Scientist: The target is the hemerythrin HHE cation binding domain protein from Methylophaga, and the starting design is a 66-residue minibinder.

Target: MTDSKIKHSDAITFLKKEHREVEEAFAQYEELGPKAYVGKKKLADKICAELIVHTQLEEEIIYPAFLEKISGQKDLIDEAQVEHDGAKTLIEEIQQMQADEELFDAKVKVLSEYIEHHVEEEEKEMFPLMKKSSLDLLLLGEKLTERKQQLSRS

Starting design: RSSEEREERRFALSIEYLIEQVRRNPGRHAKFYLPIAAALVARRFPRDPGLAIRYLDEIVRRIAAR

How does it sit on the target?

Colleague: The prediction cannot place it with confidence. All the structures and binding effects we discuss are computed, not measured. The starting design is our first reference, and any variant that improves on the reference takes its place.

Scientist: What does R23L/A39R/L40M do to the binder?

Colleague: Predicted affinity increases greatly, making this the reference. The binder now has a defined pose. On its second helix, R39 forms salt bridges with target E113 and E120 and hydrogen-bonds to the E113 backbone, while M40 rests against E113. L23, on the first helix, makes no lasting contact. Arginine plausibly suits this acidic patch, but the replacements share the credit.

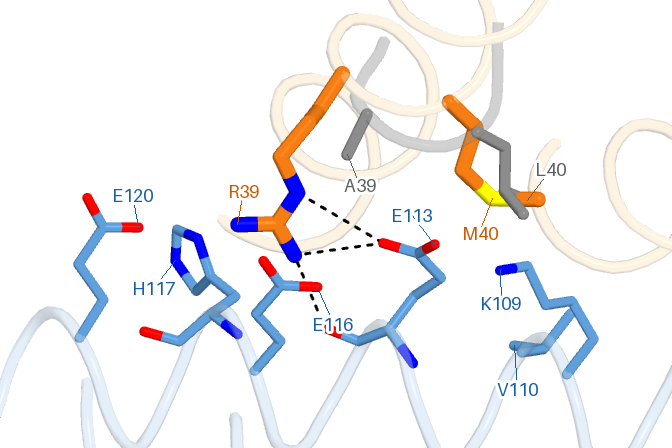
A39R and L40M near target E113, E116 and E120, with old side chains gray, new ones orange and target residues blue. These views use one predicted model apiece and draw its polar contacts as dashes; the discussion ignores those that don't recur across predictions.

Scientist: And F32Y/Y33F, on the second helix?

Colleague: The predicted effect is neutral, so the reference stays. Binder F32 lies against target E83, Y114 and H117; tyrosine there trades Y114 for V82. Position 33 touches target Y114 with either ring, suggesting its hydroxyl is dispensable.

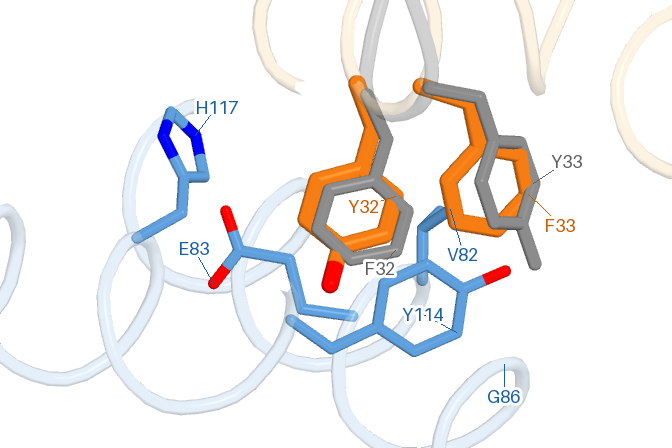
F32Y and Y33F beside target V82, E83, Y114 and H117.

Scientist: What about F32Y alone?

Colleague: It is level with the reference by the score and is not kept. The ring leaves its former partners for target E79 and V82, so this surface seems to accommodate an aromatic group in several ways.

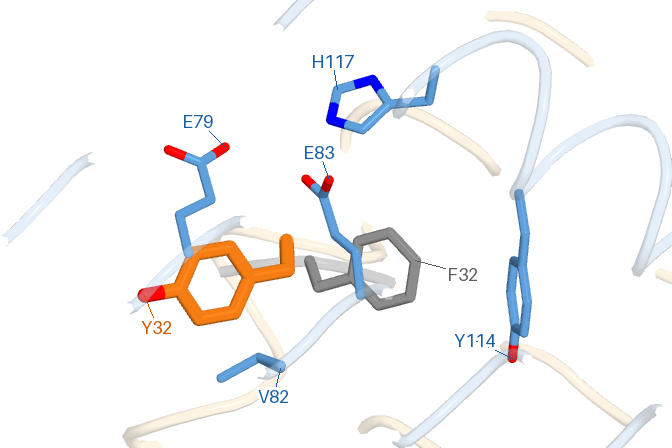
F32Y with target E79, V82, E83, Y114 and H117.

Scientist: How does L13M/L18Y/F32K fare?

Colleague: It is far inferior by the score, and the pose becomes uncertain. In the reference, binder L13 touches target E102 and L103, L18 meets V110 and Y114, and F32 also leans on Y114. A bulkier residue at 18 or a charge at 32 could disrupt that nonpolar contact, but their effects cannot be separated.

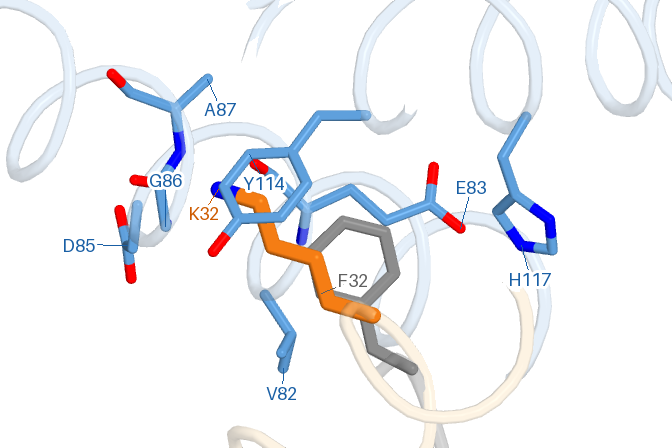
F32K, laid onto the earlier design's pose, near target E83, Y114 and H117.

Scientist: And S14P/L18Y/I36L?

Colleague: Predicted affinity decreases sharply, again without a reliable pose. Binder S14 had hydrogen-bonded to the backbone of target A106, and I36 had nestled against Y114 and H117. Proline can distort the first helix, and L18Y is common to both variants that lose the pose, so either is suspect, as is the changed shape at 36.

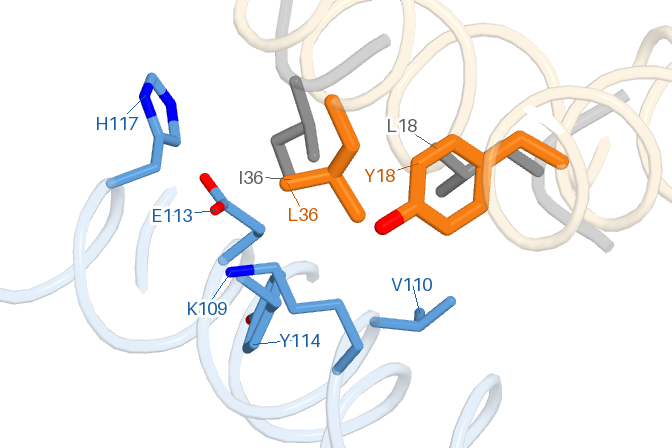
I36L and L18Y near target V110, Y114 and H117.

Scientist: What happens with R6E/I36F/R39A?

Colleague: The predicted effect is strongly negative, and no placement is trustworthy. Alanine cannot make binder R39's salt bridges, phenylalanine may crowd the space I36 fills, and glutamate puts a negative charge where R6 touched target P34. Any of these could contribute.

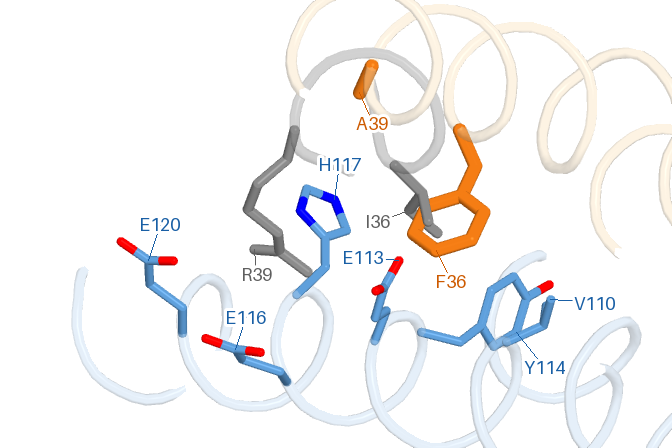
I36F and R39A near target E113, Y114, H117 and E120.

Scientist: What does R10I do in the first helix?

Colleague: Predicted affinity decreases. Binder R10 pairs with target E30 and lies along D105, A106 and K109. Isoleucine retains D105 and K109 but loses the others, while binder R28 gains a salt bridge to target D85. The lost contacts may matter in this particular reference, though they don't settle the cause.

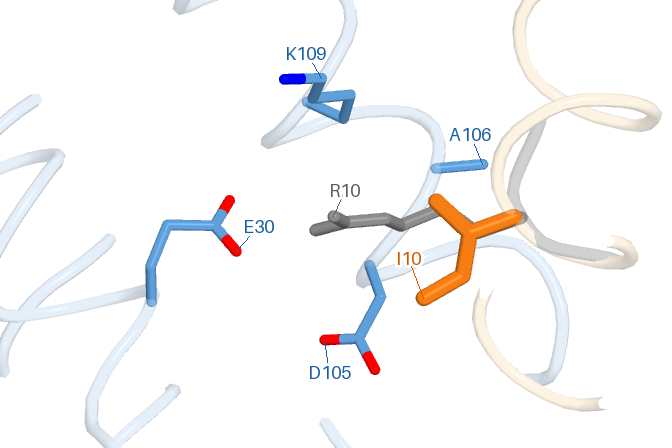
R10I with target E30, D105, A106 and K109.

Scientist: And R43E, in the second helix?

Colleague: It is far inferior by the score. Binder R43 forms salt bridges with target E113 and E116, and glutamate puts a like charge beside both. Binder R39 also loses its backbone hydrogen bond. As this is a lone replacement, turning attraction into repulsion is the likely explanation.

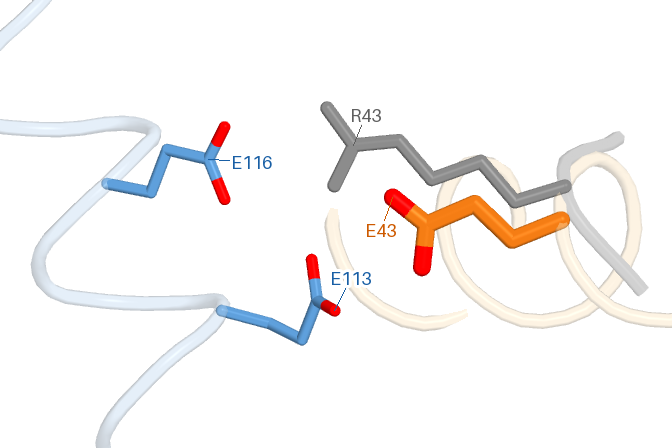
R43E facing target E113 and E116.

Scientist: How about R10I/M40L/R43K?

Colleague: The predicted effect is strongly negative. Binder K43 preserves the salt bridges and L40 touches target K109 and E113, but I10 cannot pair with target E30. Binder F32 also loses target E83, and R39 its backbone hydrogen bond. R10I was already unfavorable alone; the contacts don't clearly explain the larger drop.

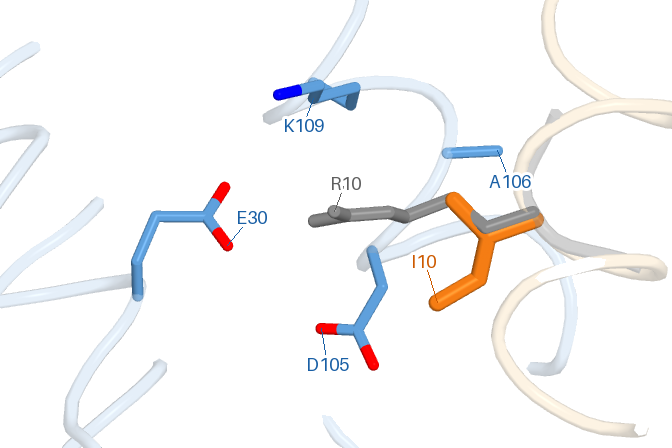
R10I near target E30, D105, A106 and K109.

Scientist: What comes of S14A/R43K?

Colleague: It is superior by the score and becomes the reference. Binder K43 still pairs with target E113 and E116. A14 gives up serine's hydrogen bond and only grazes target A106 and V110. Binder H29 gains target V82, while R39 loses its bonds to E113. These contacts hardly explain the gain. Alanine's preference for helices may help, but neither replacement is tested alone.

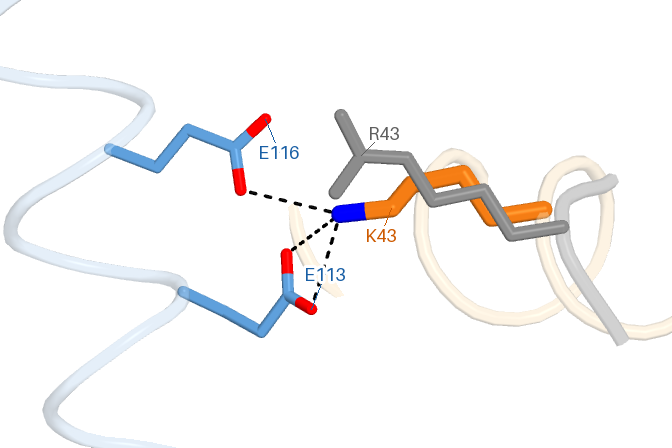
R43K beside target E113 and E116.

Scientist: And R28H/H29T/F32Y?

Colleague: Predicted affinity decreases greatly. Binder R28 and H29 both touch target V82, and their shorter replacements have no stable partner. Y32 shifts to target V82 and G86, away from Y114 and H117, and binder L18 loses Y114 too. Since F32Y alone was neutral earlier, I suspect the other replacements or the combination.

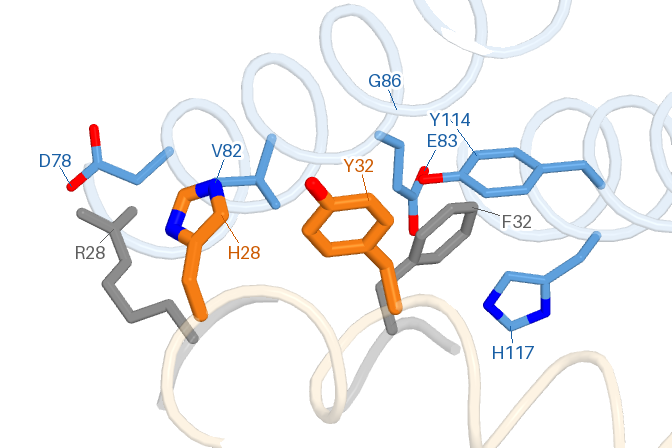
F32Y and R28H near target D78, V82, G86 and Y114.

Scientist: What does P35R do?

Colleague: The predicted effect is positive, and this is the new reference. Proline, within the binder's second helix, had no consistent target contact. Arginine reaches target H117, and binder R39 now touches it as well. The gain may come from that added contact, from relieving the helix of a proline, or both.

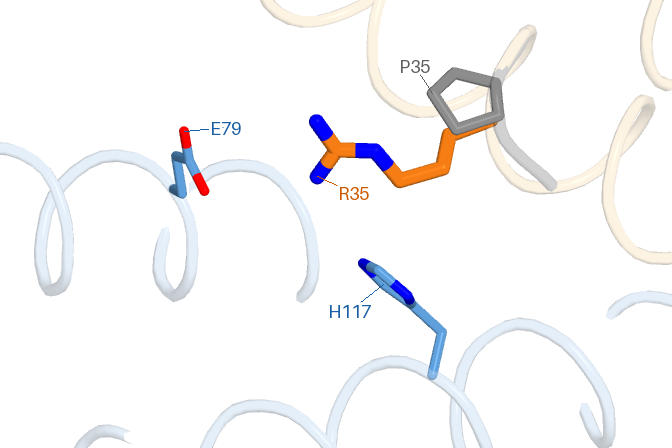
P35R with target E79 and H117.

Scientist: How does R10I/V60Y compare?

Colleague: Predicted affinity is essentially unchanged, so the reference stands. Position 60, on the binder's third helix, stays clear of the target. I10 again loses the salt bridge to target E30, but binder E7 also ceases to sit near that like charge. This might offset the loss; either way, the bridge seems dispensable here.

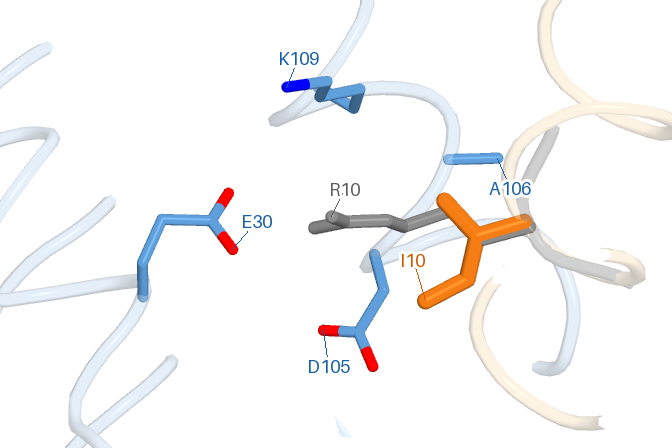
R10I beside target E30, D105, A106 and K109.

Scientist: And R10L/F32Y?

Colleague: It ties with the reference by the score and is not adopted. Binder L10 lies against target D105 and A106, and the close approach of binder E7 to target E30 again disappears. Y32 keeps target V82, E83 and Y114 but loses H117. Both positions appear to have some latitude.

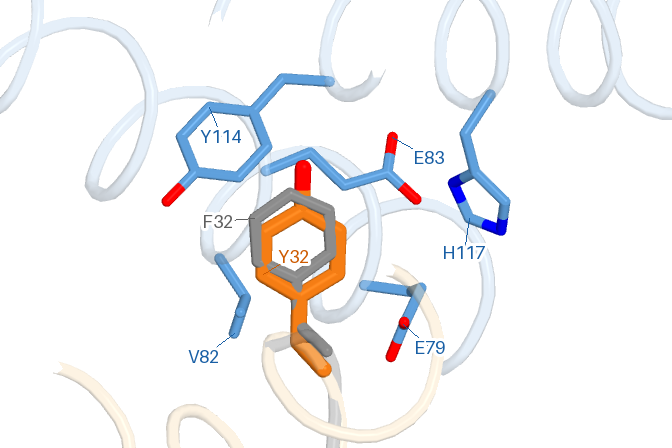
F32Y with target V82, E83, Y114 and H117.

Scientist: What about R6H/R10V?

Colleague: The predicted effect is neutral, leaving the reference in place. Binder H6 keeps target P34 and adds a hydrogen bond to D105. V10 touches target D105, A106 and K109, without pairing with E30. A new hydrogen bond evidently need not bring a net gain.

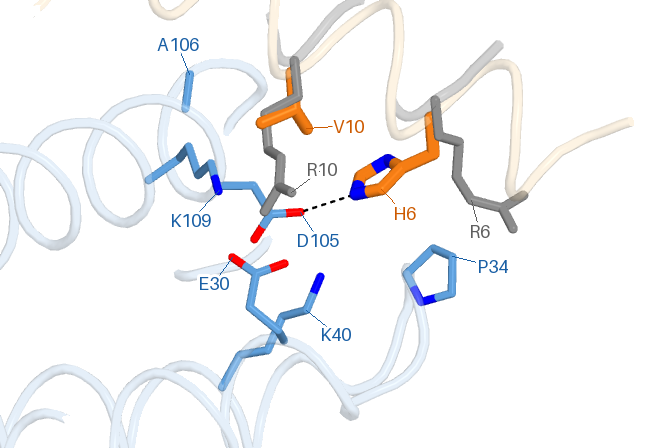
R10V and R6H near target E30, P34, D105 and K109.

Scientist: And E7R/R35Q?

Colleague: Predicted affinity holds about steady, and the reference is retained. Binder R7 removes the like charge near target E30 but finds no partner. Q35 only brushes target H117, while binder R28 gains a salt bridge to D75 on the target. Unless these effects cancel, lacking proline may matter more at 35 than having arginine.

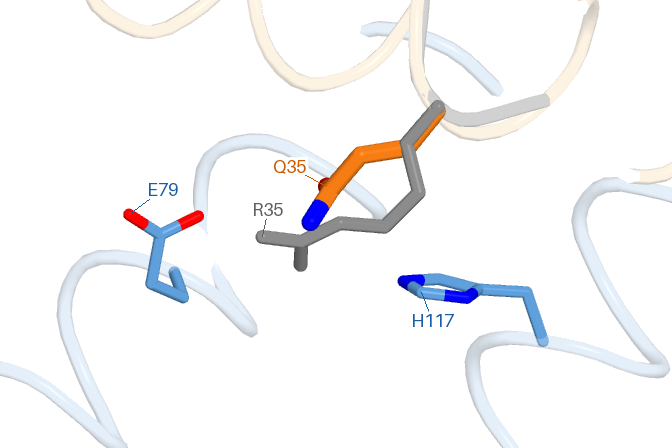
R35Q near target E79 and H117.

Scientist: What does I36L/K43F give?

Colleague: It is far inferior by the score. Binder F43 scarcely reaches target E113 and E116 and cannot form salt bridges. L36 loses target H117, binder L18 loses Y114, and F32 loses V82 and H117. Removing the positive charge probably hurts, in line with R43E, but the altered branching at 36 may contribute.

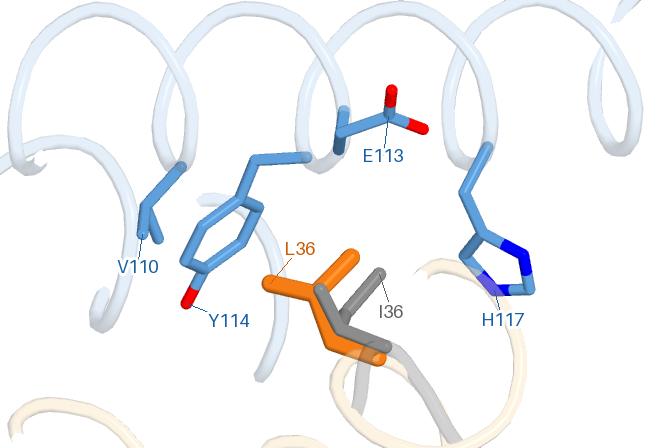
I36L among target V110, E113, Y114 and H117.

Scientist: And R10H/L18M/F32V?

Colleague: Predicted affinity decreases markedly. Binder H10 retains only target D105, M18 holds V110 but loses Y114, and the smaller V32 no longer reaches H117. Position 10 tolerates other replacements in this reference, so thinner contact around target Y114 and H117 is the likelier cause, though nothing isolates it.

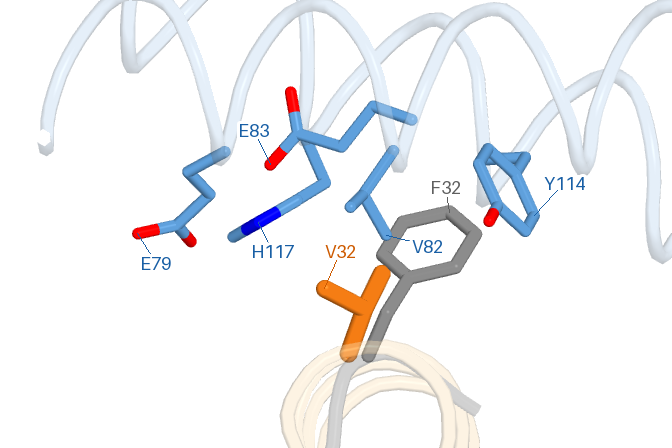
F32V with target V82, E83, Y114 and H117.

Scientist: Which design is best overall?

Colleague: The reference carrying S14A/R23L/P35R/A39R/L40M/R43K. It is far superior to the start by the score, with a confidently predicted interface.

Final design: RSSEEREERRFALAIEYLIEQVLRNPGRHAKFYLRIAARMVAKRFPRDPGLAIRYLDEIVRRIAAR

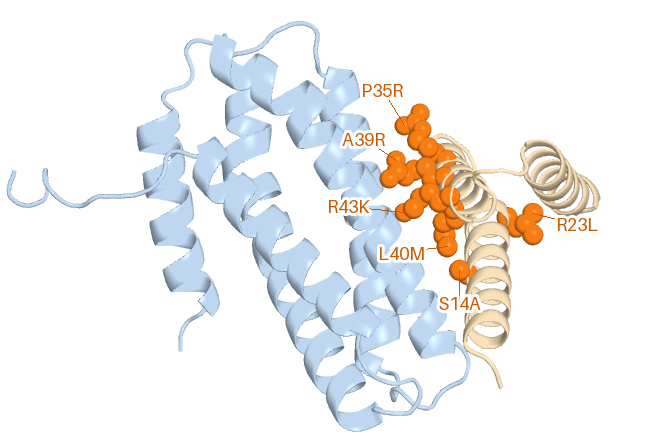
The whole final complex, with the target pale blue, the binder pale orange and side chains that differ from the start as orange spheres.

Scientist: So what does this target want from a binder?

Colleague: The predictions favor nonpolar contact flanked by positive charge, presented by the first two helices. Binder L18, F32, Y33 and I36 gather around target Y114, extending to V110 and H117. Leucine at 18, isoleucine at 36 and aromatic rings at 32 and 33 are favored, although the evidence comes mostly from combined replacements. Binder R39 and K43 face the target's acidic E113, E116 and E120, with M40 alongside; position 43 accepts arginine or lysine.

Around this center, binder R28 and H29 cover target V82, and L13 touches L103. Binder Y17 hydrogen-bonds to target E93, and R9 and K31 pair with E102 and E79, but these remain untested. Alanine suits 14, and arginine or glutamine suits 35. Position 10 is permissive in the final background, though isoleucine was unfavorable earlier.

Above all, the predictions argue against a negative charge at 43. More tentatively, they disfavor uncharged residues at 39 or 43, proline at 14 or 35, a small or charged residue at 32, and reshaping the side chains at 18 and 36.